The target is a bacterial ACT domain-containing protein: MKKRSRPMRSYVVISTMGSDRPGLAKEIAEFFTARGINIERSRGCVLGNEFGMIILTSGKTDDIERLIKDLDSLREKTKLEIFVRKTKAPSHRDVLPSIPYKLIATSIDHPGIIHQICKSLQLRGVSIEDISTNVDNNPFTGANVFHMVCYFSLPPAVKIIDLKNDFNRISDEYNIDIRFDAVISK

The starting binder is a 63-residue minibinder: SRRERELEEWQRRFRYLMRFMMEQMRALAEEDGDEDDSAELVDELFDLFDAFMRDFANFMASQ

Folding the sequences together gives this model.
């Protein structure tokens, strides 16, 4: 009878939820990178005081097994609910490398800009990885200031110039500040 | 205030989404499912998260 070999690399999906606090997302990302774990795909949202993420990770099988054992320390440190499950490589993953970008948008009294930015990215086949939104109210003016931070990955087939043109059009039409750059600290 | 109640409602919906996703992951683990079934579930969970974020963005746009 042929024995099944243990795979060299393993994939786990991790979901987390709980109360947000300064530095939480960074602490989670550092937990993975310190253990040699690659983040294949992630989505995160901060909504008021609520934090949630779903993360597809990969690494050497021994490193993944160690990560799973170490999750209790992450639960204790962060107070997050954390669930983990073994899975496979993404079935629809493009094998070509993608370039990560960070987008920052600020809009006064126009929260519809999230929809416009997200629609532009989706129409061009760009996956949105993280969105964090916050609304500040200036009590002296009564104005709401809408802040958006978005992370996405640019596949090689998508020209950055086309995105720049889309965002310039949106910025001009809605009179908002949109900035985006490749992630440098990678 | 009205804004506080609306935010609390969306926070409640977000907590429900996250718990639902965790329950879907747990249920599949207990069934000794195929790894292909797990990959399909993962794709569906990411799509569900994206749908929630789209709904929230649309709501904010209507304010």
């Amino acid at each position: 009878m042929k024995k099944r070999s243990r795979p060299m690399r393993s994939y786990v999906v991790i979901s987390t939820m709980g109360s947000d606090r300064p530095g939480l997302a960074k602490e989670i990302a550092e937990f993975f990178t310190a253990r040699g774990i690659n983040i294949e795909r992630s989505r995160g949202c901060v909504l008021g005081n609520e934090f949630g993420m779903i993360i597809l990770t990969s690494g050497k099988t021994d490193d993944i097994e160690r990560l799973i054992k170490d999750l209790d320390s992450l639960r204790e440190k962060t107070k997050l609910e954390i669930f983990v499950r073994k899975t496979k490589a993404p079935s629809h993953r493009d094998v070509l490398p993608s370039i990560p970008y960070k987008l920052i948008a600020t809009s006064i009294d126009h929260p519809g800009i999230i929809h416009q930015i997200c629609k532009s990215l989706q129409l061009r086949g760009v996956s949105i990885e993280d969105i964090s939104t916050n609304v500040d109210n200036n009590p002296f003016t009564g104005a709401n200031v809408f802040h958006m931070v978005c992370y996405f990955s640019l596949p090689p087939a998508v020209k950055i110039i086309d995105l720049k043109n889309d965002f310039n059009r949106i910025s001009d039409e809605y009179n908002i500040d949109i900035r985006f750059d490749a992630v440098i600290s990678k | 205030s009205r804004r506080e109640r609306e935010l609390e409602e969306w926070q409640r919906r977000f907590r429900y989404l996250m718990r639902f996703m965790m329950e879907q992951m747990r249920a599949l683990a207990e069934e000794d499912g195929d790894e292909d079934d797990s990959a399909e579930l993962v794709d569906e969970l990411f799509d569900l998260f994206d749908a929630f974020m789209r709904d929230f963005a649309n709501f904010m746009a209507s304010q």

The site is mostly a face of target strands, with hydrophobic Val13, Met17, Leu47, Ile54 and Phe83 among charged Arg41, Arg43, Glu50 and Glu81. The binder lays two helices across it, and the second also reaches a target helix around His115. All structures and outcomes here are computed predictions, untested by experiment.

Each mutant is built on and compared with the template, the best binder so far.

## Mutant 1

F46M+F56R is worth a look because it impairs predicted binding. In helix 2, binder Phe46 covers target Arg41 to Arg43 and Ile54 to Leu56, whereas methionine keeps only Arg41, Arg43 and Ile54. Binder Arg56 still meets target Leu47, but brings a charge to a hydrophobic contact. Either edit could explain the loss.

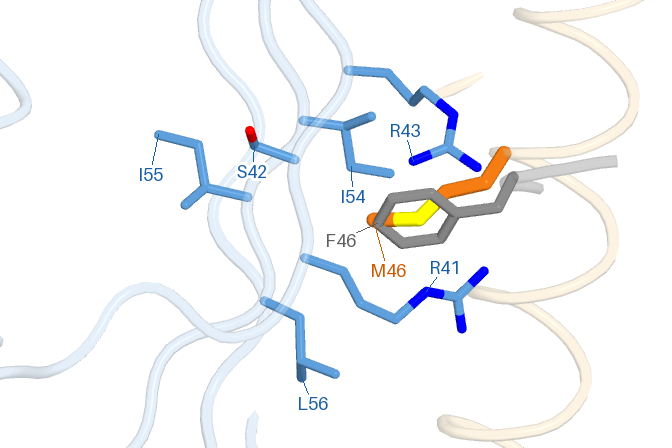
F46M, with the old side chain in gray, the new one in orange, and target residues including Arg41, Arg43 and Ile54 in blue. Dashes in these pictures mark polar contacts in a single prediction; the text counts only contacts that most of the models share.

## Mutant 2

The predicted binding verdict on L7S+R15N+F56I: worsened. The mutant cannot be placed reliably on the target. In the template, binder Arg15 lies against target Met17 and forms a salt bridge with Glu50, which neutral asparagine cannot do. Binder Phe56 touches target Leu47, while binder Leu7 has no stable partner.

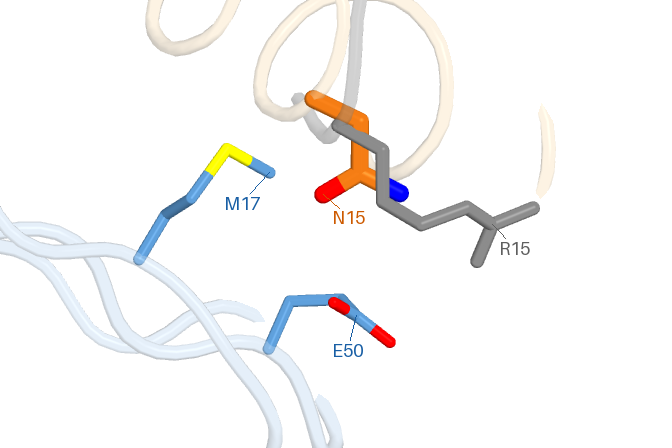
R15N beside target Met17 and Glu50.

## Mutant 3

According to the structural model, F14I+A29Y decreases binding. In helix 1, binder Phe14 fits against target Cys45, Leu47 and Glu50 to Gly52; isoleucine retains only Leu47. Binder Tyr29 only grazes target Arg85, where alanine sat snugly. Poorer fit at either position may be responsible.

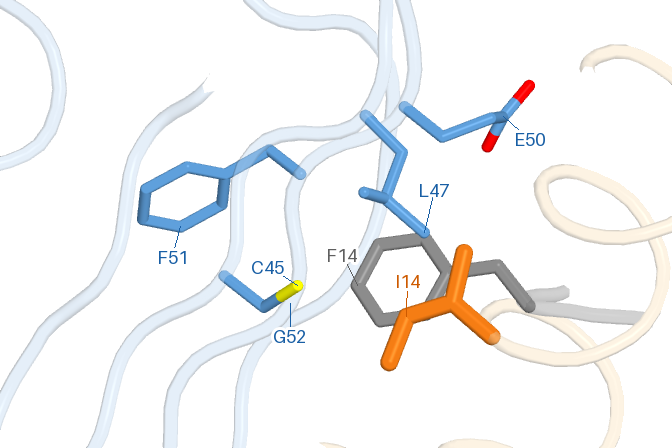
F14I with target Cys45, Leu47 and Glu50 to Gly52.

## Mutant 4

Mutant M25Q+D50Y is classed as affinity-reducing in the prediction. Its placement is uncertain, so only the old contacts offer clues. Glutamine adds polarity where binder Met25 meets target Val13, Ser15, Phe83 and Val84, a largely nonpolar patch. Tyrosine removes the charge that pairs binder Asp50 with target Arg43.

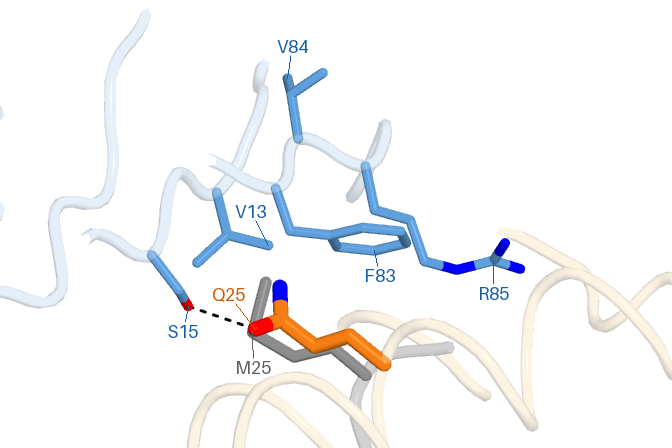
M25Q with target Val13, Ser15 and Phe83 to Arg85.

## Mutant 5

M25L+E35D appears to improve modelled binding and becomes the template. Binder Leu25 keeps target Val13 and Phe83 while giving up Ser15 and Val84. Binder Asp35 touches target Lys88 as glutamate did, and binder Met18 gains target Met53. Leucine may suit the patch by being hydrophobic yet less flexible than methionine, though the contacts alone do not explain the gain.

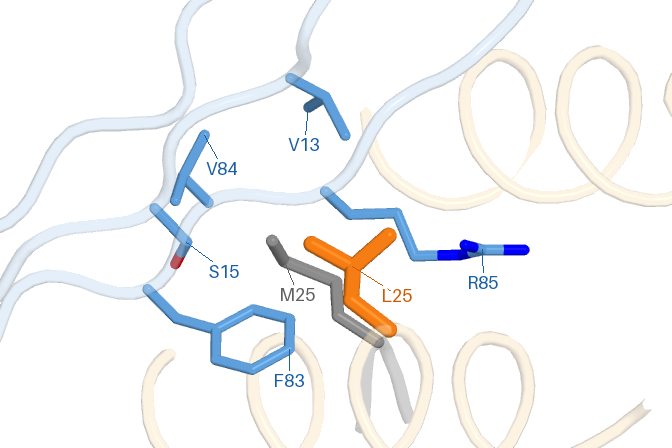
M25L with target Val13, Ser15 and Phe83 to Arg85.

## Mutant 6

R19K+A39T+N58I deserves a look because it weakens predicted binding. Binder Lys19 stays against target Met17 but, despite its charge, loses arginine's salt bridge to Glu81. Binder Ile58 gives up asparagine's hydrogen bond to target His115 and only brushes Gln122. Binder Thr39, like alanine, skims the target loop around Lys88. The lost polar pairs are the likeliest cost.

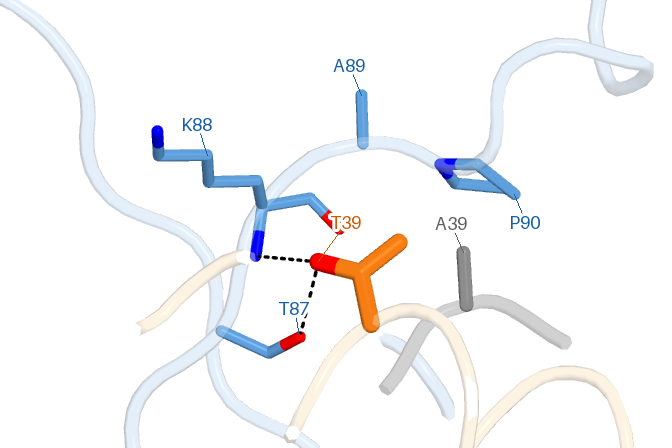
A39T beside target Thr87 to Pro90.

## Mutant 7

The computed binding verdict on Q11W+F14R+R26V: greatly worsened. No dependable bound arrangement emerges. Binder Gln11 and Phe14 both lie against target Leu47 and Glu50 in the template, so added bulk and charge may disrupt that shared patch. Valine may also be too short to replace binder Arg26 against target Phe83.

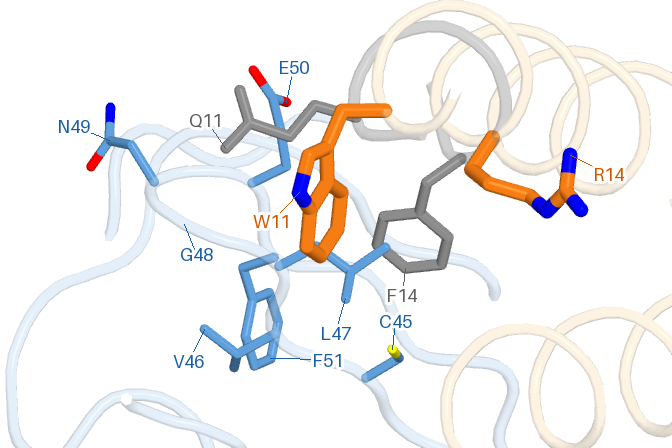
Q11W+F14R laid onto the template's pose, with target Cys45 to Phe51.

## Mutant 8

In the structural model, R19Y+F46L sharply decreases binding. The new contacts cannot be read reliably. Tyrosine cannot reproduce the salt bridge from binder Arg19 to target Glu81, and leucine offers less surface than binder Phe46 to the target strands around Arg43 and Ile54. Both echo earlier losses at these positions, though neither is tested alone.

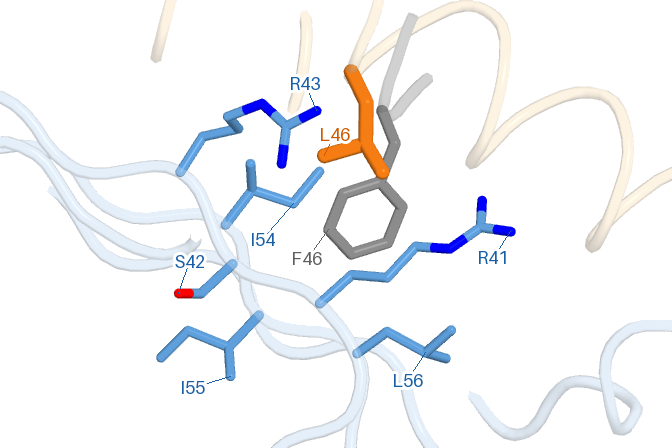
F46L with target Arg41 to Arg43 and Ile54 to Leu56.

## Mutant 9

Mutant M21I+A29E+S38T is classed as affinity-enhancing in the prediction and becomes the template. Binder Glu29 makes a backbone hydrogen bond with target Arg85, where alanine simply rested. Binder Thr38 leans on target Thr87, replacing serine's hydrogen bond. Binder Ile21 meets target Ile54 more lightly than methionine did, and binder Leu45 loses it. These mixed changes leave the source of the gain unclear.

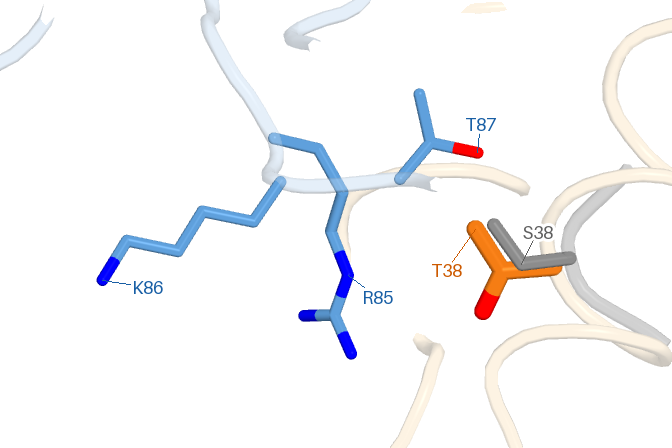
S38T beside target Arg85, Lys86 and Thr87.

## Mutant 10

D35E+D36E+M60L is notable for leaving predicted binding about the same, and the template stands. Binder Glu35 gains contact with target Thr87 and Lys88, but binder Glu36 loses aspartate's salt bridge to that lysine. Binder Leu60 settles against target Ile114, which methionine only grazed. Target Arg85 also trades binder Leu28 for other contacts, including a salt bridge with binder Glu29. Gains and losses plausibly cancel.

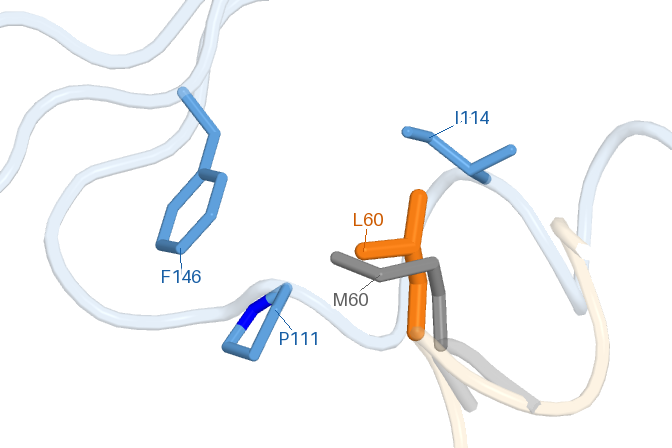
M60L with target Pro111, Ile114 and Phe146.

## Mutant 11

The predicted binding verdict on M22A+F52Y+F56Y: much worse. Binder Met22 spans target Ser15, Thr16, Met17 and Glu81, whereas alanine touches only Phe83. Target Leu47 keeps binder Tyr56, but loosens against binder Tyr52 and loses binder Phe14. A gap under helix 1 and added polarity around that leucine may both contribute.

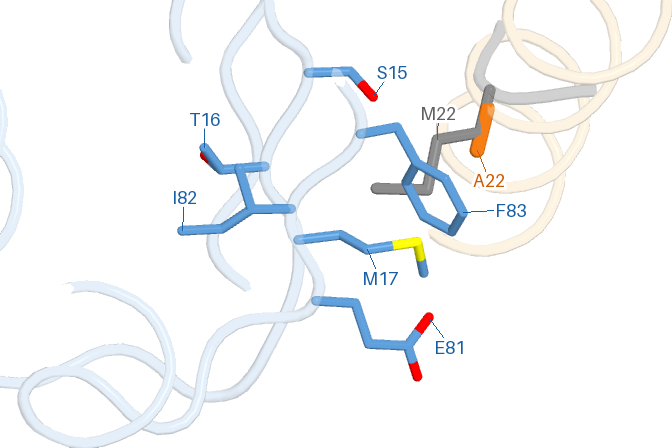
M22A with target Ser15 to Met17 and Glu81 to Phe83.

## Mutant 12

According to the model, M22K+A39T+N58L decreases binding. Binder Lys22 forms a salt bridge with target Glu81 and touches Phe83, but abandons methionine's contacts with target Ser15 to Met17. Binder Leu58 meets target His115 without the former hydrogen bond, and binder Thr39 loosens against target Lys88. The new charge pair apparently cannot repay these losses.

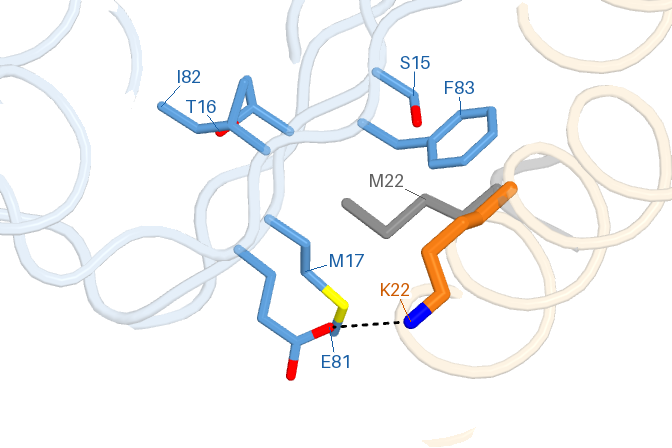
M22K with target Ser15 to Met17 and Glu81 to Phe83.

## Mutant 13

Mutant F14Y+A61S is classed as roughly affinity-neutral in the prediction and is not kept. Binder Tyr14 preserves most of phenylalanine's packing and adds hydrogen bonds to the backbone of target Cys45 and Gly52. Binder Ser61 loses alanine's contact with target His115, while binder Phe49 and Met53 lose target Cys45 and Ile131, respectively. These changes may offset one another.

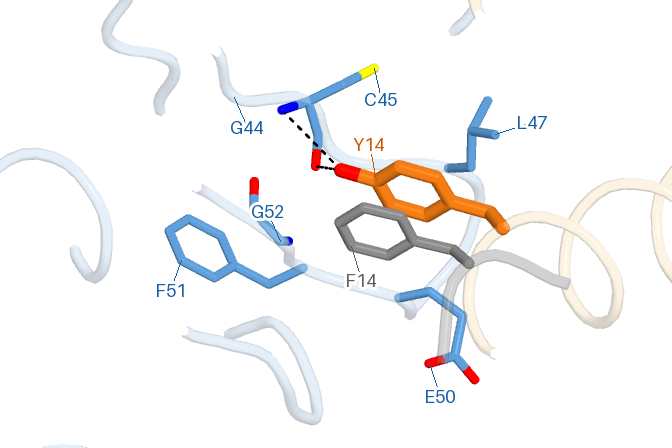
F14Y with target Cys45, Leu47, Glu50 and Gly52.

## Mutant 14

D32L+D43E appears to impair modelled binding severely. The complex has no trustworthy arrangement. In the template, binder Asp43 forms a salt bridge with target Arg41, which the longer glutamate might misalign. Binder Asp32 has no stable target partner, but leucine could disturb its loop between the helices. The contacts do not settle why the loss is so large.

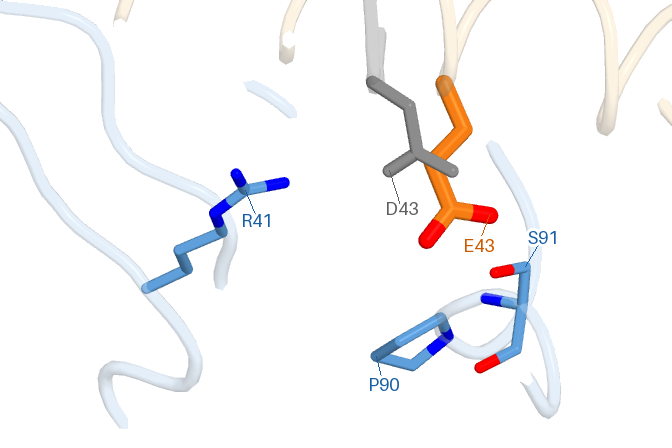
D43E laid onto the template's pose, with target Arg41, Pro90 and Ser91.

## Mutant 15

F14L+R54Q merits a look because it improves predicted binding, and both edits are kept. Binder Leu14 holds target Cys45, Leu47 and Glu50, more than isoleucine did, while releasing Phe51 and Gly52. Binder Gln54 hydrogen-bonds to target Gln122, which arginine only lay against. Binder Arg15, Leu25 and Phe49 gain target Met17, Arg85 and Gly52, respectively. The new bond, closer seating of the helices, or both may account for the gain.

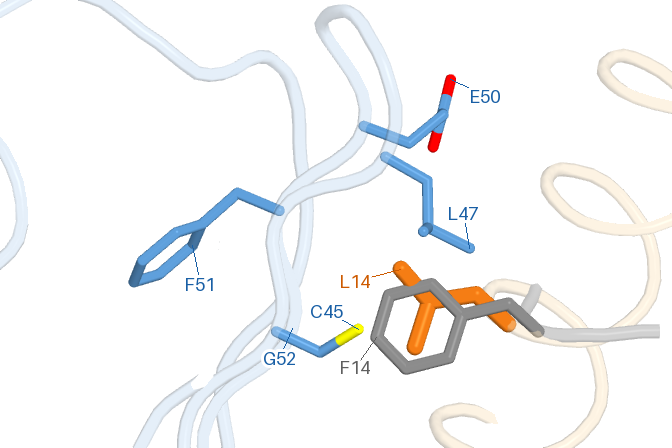
F14L with target Cys45, Leu47 and Glu50 to Gly52.

## The final template

The best design carries F14L+M21I+M25L+A29E+E35D+S38T+R54Q. Its interface is confidently modelled, and it is predicted to bind far better than the start.

Final sequence: SRRERELEEWQRRLRYLMRFIMEQLRALEEEDGDDDDTAELVDELFDLFDAFMQDFANFMASQ

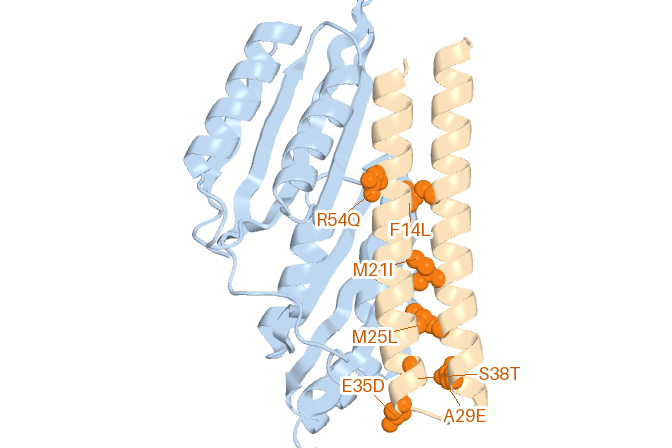
The final complex, with the target pale blue, the binder pale orange and side chains that differ from the start as orange spheres.

## What this target wants

Every mutant combines edits, so preferences at single positions are inferences. On binder helix 1, the predictions favor methionine at 22 across target Ser15 to Met17, leucine at 25 against target Val13 and Phe83, and leucine at 14 beside target Leu47, where phenylalanine and tyrosine also fit. Binder Arg15 and Arg19 pair with target Glu50 and Glu81.

On helix 2, they favor binder Phe46 and Phe49 over target Ile54, and binder Phe52 and Phe56 around target Leu47. Binder Asp36, Asp43 and Asp50 match target Lys88, Arg41 and Arg43, while the amides of binder Gln54 and Asn58 bond to target Gln122 and His115.

In the binder, the predictions disfavor shrinking 22 or 46, placing charge at 14, 22 or 56, making 25 polar, and removing the salt bridges at 15, 19 or 50. Even charge-preserving edits such as R19K and D43E call for caution, since a salt bridge needs suitable geometry as well as charge.